# Antibody Fv edits against a DEP domain

The target was the DEP domain of Rap guanine nucleotide exchange factor 1 from Caenorhabditis elegans.

Target sequence: TDNHQVIRDITTEHTRVQNCMIGAEMIDWLLTLFVSTSTTCSSLSRIQMSAIWQVLLNNGLISHIDGEHQFLDKTNSYYRWVQ

Starting Fv, numbered sequentially along each chain: VH: QVQLVQSGAEVKKPGSSVKVSCKASGGTFSLYVINWVRQAPGQGLEWMGGIHVLFGLQNYAQKFQGRVTITADKSTSTAYMELSSLRSEDTAVYYCARLLFVRSRRTVALDVWGQGTTVTVSS VL: QSVLTQPPSASGTPGQRVTISCSGSSSNIGAYGVNWYQQLPGTAPKLLIYDNNERLSGVPDRFSGSKSGTSASLAISGLQSEDEADYYCAAYDDSLGENVFGGGIKLTVL

Predicted structure:
Amino acid sequence: TDNHQVIRDITTEHTRVQNCMIGAEMIDWLLTLFVSTSTTCSSLSRIQMSAIWQVLLNNGLISHIDGEHQFLDKTNSYYRWVQ
Amino acid sequence: QVQLVQSGAEVKKPGSSVKVSCKASGGTFSLYVINWVRQAPGQGLEWMGGIHVLFGLQNYAQKFQGRVTITADKSTSTAYMELSSLRSEDTAVYYCARLLFVRSRRTVALDVWGQGTTVTVSS
Amino acid sequence: QSVLTQPPSASGTPGQRVTISCSGSSSNIGAYGVNWYQQLPGTAPKLLIYDNNERLSGVPDRFSGSKSGTSASLAISGLQSEDEADYYCAAYDDSLGENVFGGGIKLTVL
């Protein structure tokens, strides 16, 4: 279902975007396997996961739907797999 | 629909290693997070670790750190779990299972399970 | 000892409602969703409930889950003989960085 898919169609306030991913959900998807212990900050874990996505963005494996160069851990940042 | 089919039963001597395979079908394997859970005879479920297939990133339970290696081969849609330095207490059924993605929440629910692989460690 | 605590057994008769408990801590059930598995004899576990109270597609609505504080419950209404199985609770534990299971509870239908 849509609740169990990281890739889905998204309706933004101005348009409908097919087959995209939301930045915050992309982080959540990575974190389903990797989580901080009680001795590490949860925000540091998200920063680490953001860095992984940034590498993929820099290398053109994913793209921002508006062509932005930053990966953002936000609910209103949208990305797509290239190809 | 997604299915996970595991390799057959194994009998091993103490000190050896076992490598169990888990072949996925019916979906997009590269997007899966595959977990391994074992169950000793008459005992409960015990999480061993998992792999985020696309990124090749693993997490292992502390108990198995240093003895377990979890890998995935995207070209054959197959995950593997290798457990080394086997002891009699490693006798168990070993399951692979897929992590269910839940938006907006971090959950470790396992929605699709393999049939299990019995590994017997005896001298 | 299991990180999550379940009683070792429970029983009920057909048609009754039975409640299966699971106790944890602030590092697991208190912070993260609880998942429930059914394991019939000789078979792999089957996910019933995820994220405390969400039923997986295909699971009868007589199965329901709930959570209060660091404790969780699975309720089975209209108990049937095929419900005789082992039941496990599970959750993420952030102090361990691991998926943790309860010890399992054998439900007998009399």

All structures and effects on binding here are computed predictions, presumably sensible estimates, and none was measured.

## Step 1: heavy F55L, L57V, Q58D; light Y92L

Heavy F55L, L57V and Q58D with light Y92L ranked slightly lower than the parent (the running best, here the starting Fv) and were dropped. Heavy Phe55 had lain against a hydrophobic patch formed by target Trp29, Leu30, Ile52, Trp53 and Leu56. Heavy Leu57 had met target Phe34, and light Tyr92 target Val35. Smaller side chains may have covered these surfaces less well, but the new pose was too uncertain to tell.

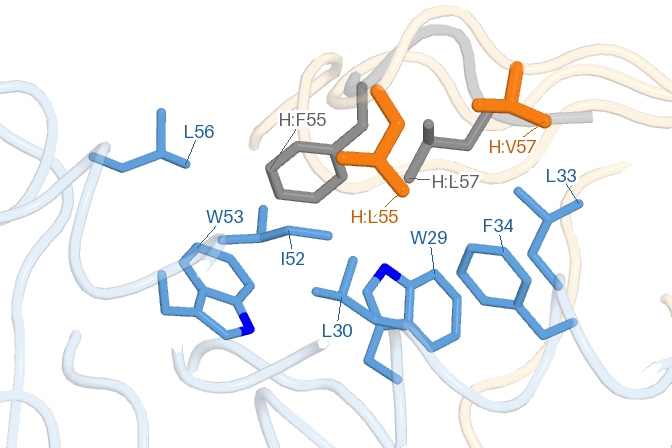
Heavy F55L and L57V are shown with old side chains in gray, new ones in orange, and target residues including Trp29, Phe34 and Trp53 in blue. These views use one predicted model apiece and draw its polar contacts as dashes; some don't hold up in repeat predictions, and the text doesn't count them.

## Step 2: heavy L57V, Q58K, L99Y

Heavy L57V, Q58K and L99Y gave a predicted loss, so the parent stayed. Heavy Leu57 and Leu99 had rested on target Phe34 and Thr32 respectively, while heavy Gln58 only grazed the surface. The variant could not be placed reliably, leaving lost packing at 57 and crowding at 99 as possibilities only.

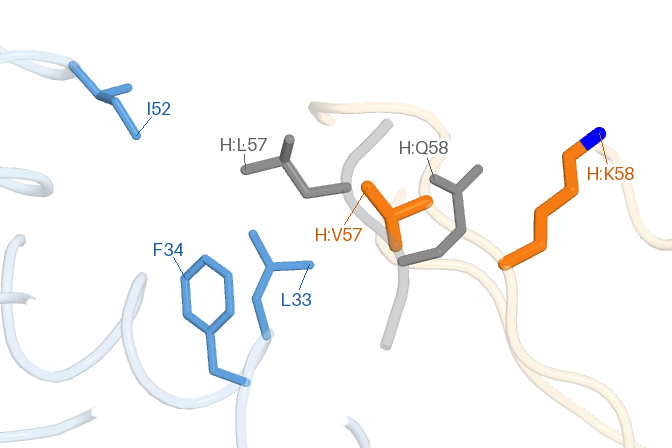
Heavy L57V and Q58K are shown with target Leu33, Phe34 and Ile52.

## Step 3: heavy L57I, T107S; light Y92W, S95D

Heavy L57I and T107S with light Y92W and S95D ranked about level with the parent and were not kept. Heavy Ile57 preserved the contact with target Phe34, and light Trp92 lay on target Leu33 instead of Val35. Heavy 107 and light 95 had little or no contact either way. The edits seemed to trade one hydrophobic contact for another.

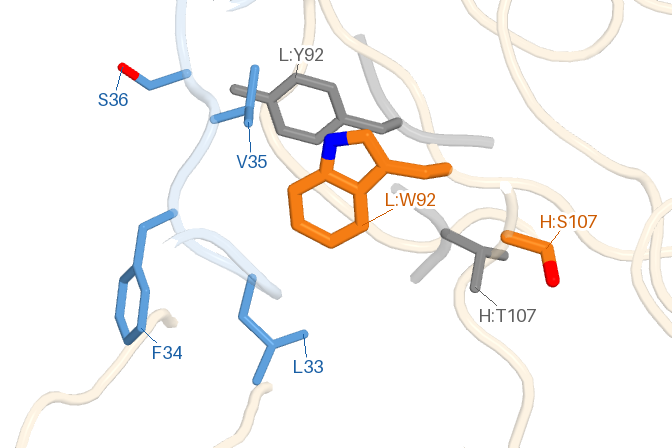
Light Y92W and heavy T107S are shown with target Leu33 through Ser36.

## Step 4: heavy Q58L

Heavy Q58L left the ranking essentially unchanged, and the parent was retained. Glutamine had brushed target Leu33 and Phe34, and leucine only brushed Phe34. The position was probably too peripheral for added hydrophobicity to matter much.

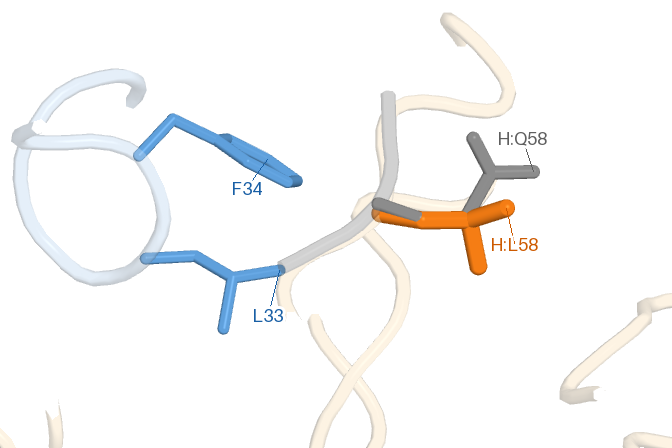
Heavy Q58L is shown with target Leu33 and Phe34.

## Step 5: heavy L100F; light Y92R, D94G

Heavy L100F with light Y92R and D94G was comparable to the parent by the score and was set aside. Heavy Leu100 had contacted target His4, light Tyr92 had covered target Val35, and light Asp94 had skimmed target Ser36 and Thr37. No dependable pose emerged, so contacts could not explain the tie.

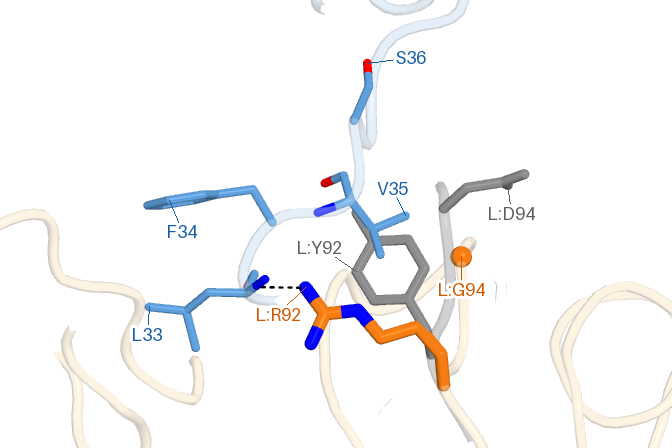
Light Y92R and D94G are shown with target Leu33 through Ser36.

## Step 6: heavy L100Y

Heavy L100Y, in CDR-H3, was predicted to strengthen binding and gave the new parent. Leucine had leaned on target His4, whereas tyrosine only grazed Gln5. The pose shifted: heavy Leu31 reached target Trp81, heavy Phe101 lost its packing and backbone hydrogen bond with target His4, and heavy Arg103 left target Asn3. The benefit plausibly came from this repositioning, since the tyrosine itself touched so little.

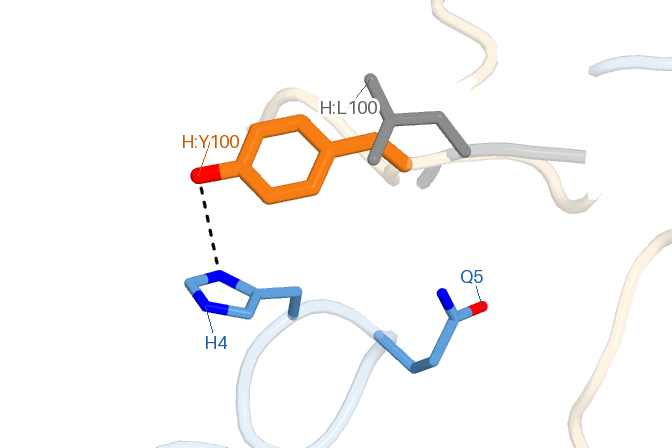
Heavy L100Y is shown with target His4 and Gln5.

## Step 7: heavy N59T, F101T, R106S

Heavy N59T, F101T and R106S brought a large predicted loss and were discarded. Heavy Phe101 had nestled among target Gln5, Val6, Glu25, Asp28 and Trp29, and heavy Asn59 had hydrogen-bonded to the backbone of target Leu33. Heavy Arg106 had no stable contact in this parent. Threonine cannot fill the space of an aromatic ring, making F101T a likely contributor, but the edits were not separated and the new pose was unreliable.

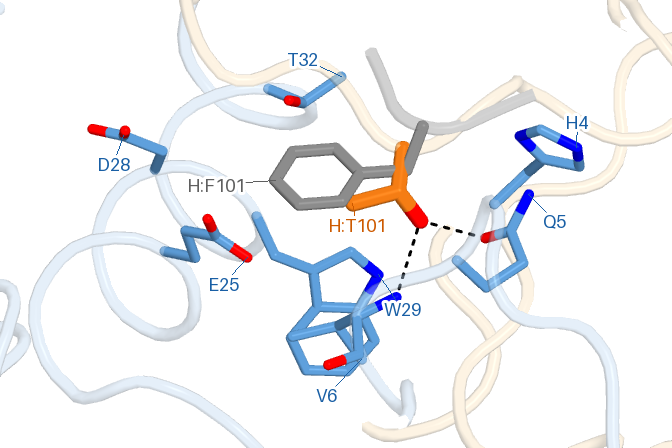
Heavy F101T is shown with target residues including Val6, Glu25, Asp28 and Trp29.

## Step 8: heavy V108F; light Y32F, Y92M, D94G

Heavy V108F with light Y32F, Y92M and D94G ranked higher, and all four were carried forward. In CDR-L1, light Phe32 settled against target Val35 and Thr37, where tyrosine had made no lasting contact. In CDR-L3, light Met92 replaced its predecessor's hydrogen bond to the backbone of target Ser36 with packing against Thr32 and Val35. Light Gly94 touched the same loop faintly, and heavy 108 remained without a steady partner. Better nonpolar coverage of target Val35 may explain the gain, though no single edit could be credited.

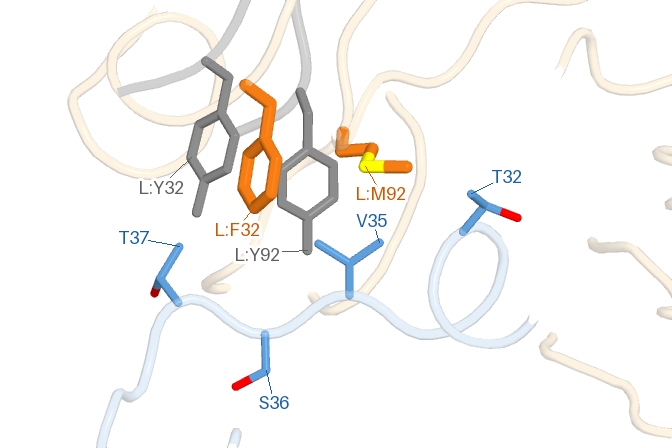
Light Y92M and Y32F are shown with target Thr32, Val35, Ser36 and Thr37.

## Step 9: heavy G56A, Q58I; light G97N

Heavy G56A and Q58I with light G97N yielded a slight predicted gain and entered the parent. Light Gly97 had hardly reached target Val35, but asparagine hydrogen-bonded to its backbone. Heavy 56 and 58 still made little or no contact, while their neighbour Leu57 picked up target Leu30. An amide suits exposed loop backbone, although the gain could also have come from the adjusted CDR-H2 packing.

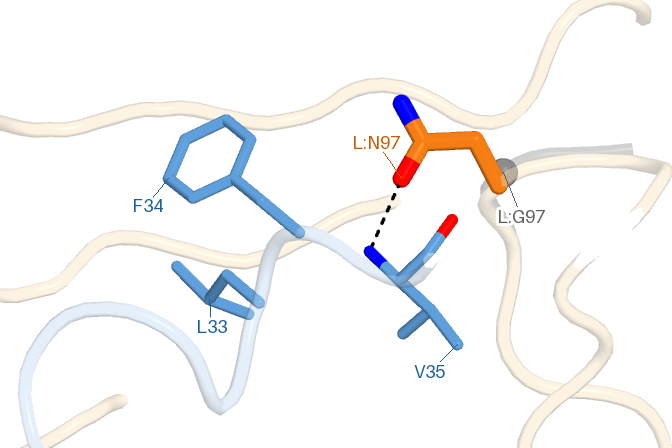
Light G97N is shown with target Leu33, Phe34 and Val35.

## Step 10: light G94E

Light G94E made no appreciable difference to the ranking and was not adopted. Glycine had skimmed target Val35 through Thr37. Glutamate lay against Thr37, but light Phe32 lost that same contact, so the effects may have cancelled. New hydrogen bonds from heavy Thr28 to target Asp2 and His4 brought no net advantage.

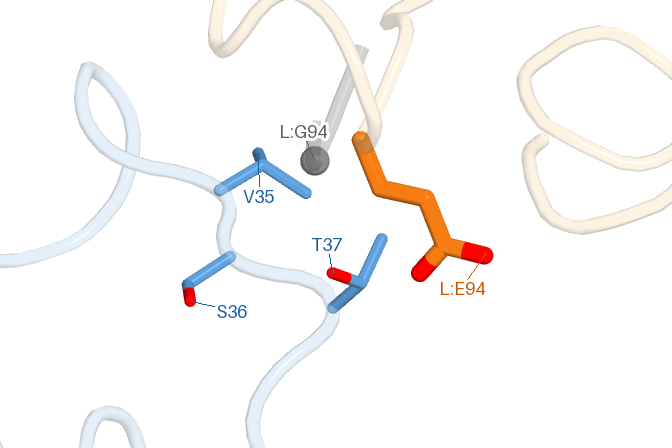
Light G94E is shown with target Val35, Ser36 and Thr37.

## Step 11: heavy Y100N

Heavy Y100N was slightly superior by the score and was kept. In this parent the tyrosine had come to rest on target His4, whereas asparagine made no persistent contact. Light Phe32 also let go of target Thr37. These losses did not explain the gain, but together with step 6 they suggested that heavy 100 did not need to pack against target His4.

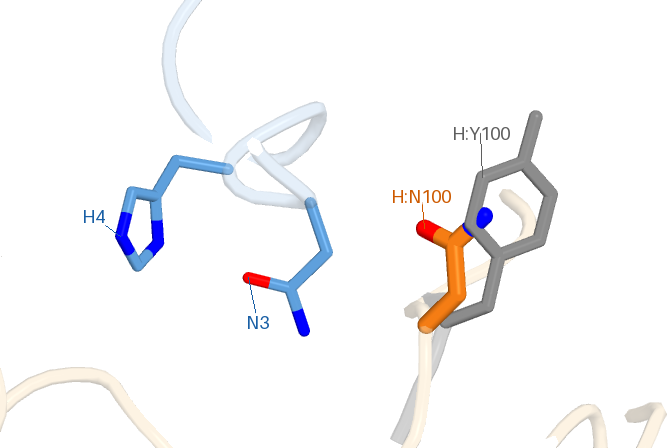
Heavy Y100N is shown with target Asn3 and His4.

## Step 12: heavy H52Q, R106Y; light M92W

Heavy H52Q and R106Y with light M92W roughly tied with the parent, which stayed. Heavy Arg106 had hydrogen-bonded to the backbone of target Phe34; tyrosine instead bonded to target Asp28 and Arg46 and lay along Leu31, Thr32 and Val35. Heavy Gln52, however, lost histidine's packing and backbone hydrogen bond with target Trp29. Light Trp92 moved its packing from target Val35 to Leu33 and bonded to the Val35 backbone, while light Asn97 lost its bond there. Gains and losses apparently balanced.

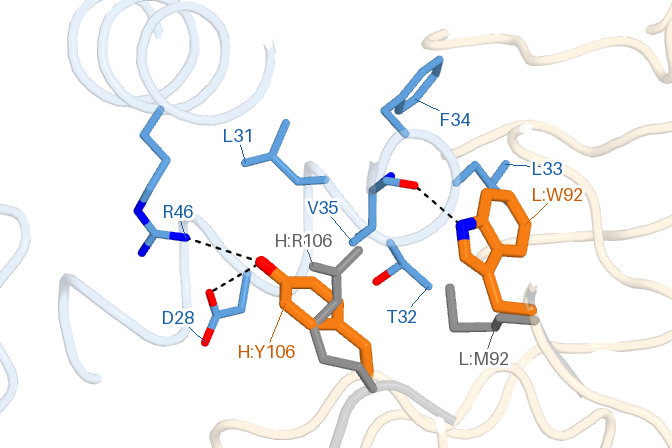
Heavy R106Y and light M92W are shown with target residues including Asp28, Leu33, Val35 and Arg46.

## Step 13: light N97G

The reversion light N97G was predicted to leave binding about the same, and asparagine was retained. Glycine gave up the hydrogen bond to the backbone of target Val35, and heavy His52 lost its bond to target Trp29, while heavy Val2 and Arg98 reached target Asp2. The Val35 bond thus seemed dispensable, cautioning against crediting it for step 9.

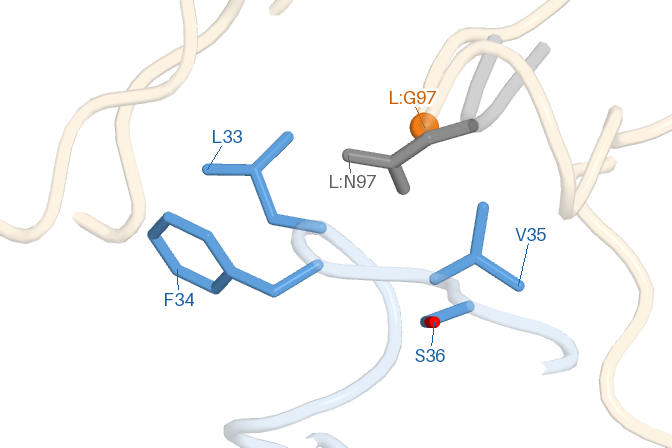
Light N97G is shown with target Leu33 through Ser36.

## Step 14: heavy L57D

Heavy L57D was predicted to weaken binding greatly and was rejected. Leucine had covered target Leu30 and Phe34, and the variant had no trustworthy pose. Burying a carboxylate against these nonpolar residues would probably be costly. This fitted the earlier combinations, in which isoleucine here accompanied a tie and the smaller valine accompanied milder losses.

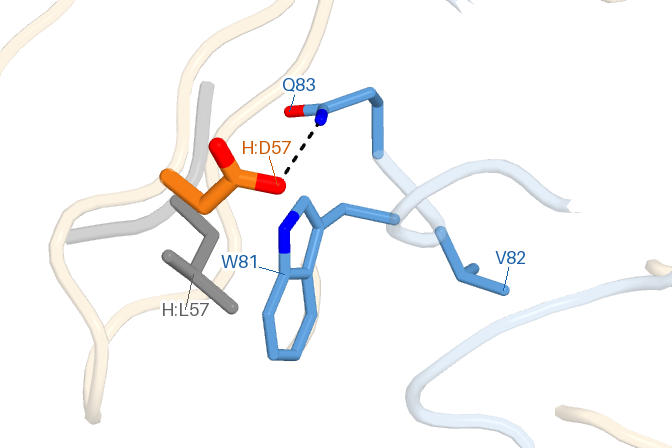
Heavy L57D is shown with the old binder laid onto the new pose, alongside target Trp81, Val82 and Gln83.

## The final design and what the predictions favored

The best design came from step 11. It ranked far higher than the start, with moderate confidence in its predicted interface. It carried heavy G56A, Q58I, L100N and V108F, and light Y32F, Y92M, D94G and G97N.

Final Fv: VH: QVQLVQSGAEVKKPGSSVKVSCKASGGTFSLYVINWVRQAPGQGLEWMGGIHVLFALINYAQKFQGRVTITADKSTSTAYMELSSLRSEDTAVYYCARLNFVRSRRTFALDVWGQGTTVTVSS VL: QSVLTQPPSASGTPGQRVTISCSGSSSNIGAFGVNWYQQLPGTAPKLLIYDNNERLSGVPDRFSGSKSGTSASLAISGLQSEDEADYYCAAMDGSLNENVFGGGIKLTVL

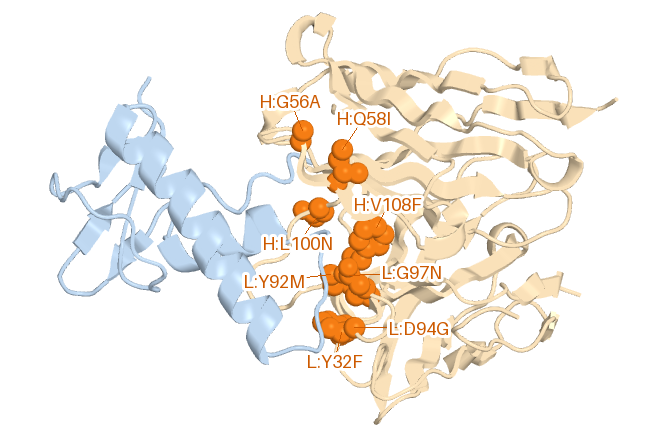
The final complex is shown with the target in pale blue, the binder in pale orange, and side chains that differ from the start as orange spheres.

The predictions favored hydrophobic coverage of the target from Trp29 to Val35 and of nearby Ile52, Leu56 and Trp81. Heavy Leu54, Phe55, Leu57 and Phe101 carried much of this with large aliphatic or aromatic side chains, while nonpolar light Phe32 and Met92 covered target Val35. Polar heavy His52, Asn59 and Arg106 and light Asn97 hydrogen-bonded to the target backbone, although the bonds from 52, 106 and 97 could be traded without a net predicted loss.

Heavy 100 did best as a small polar residue without steady contact, and heavy 58 and light 94 tolerated different chemistries. The changes to avoid were a negative charge at heavy 57 and, judging from combined edits only, smaller side chains at heavy 55, 57 or 101. Extra contacts at the rim did not by themselves raise the ranking.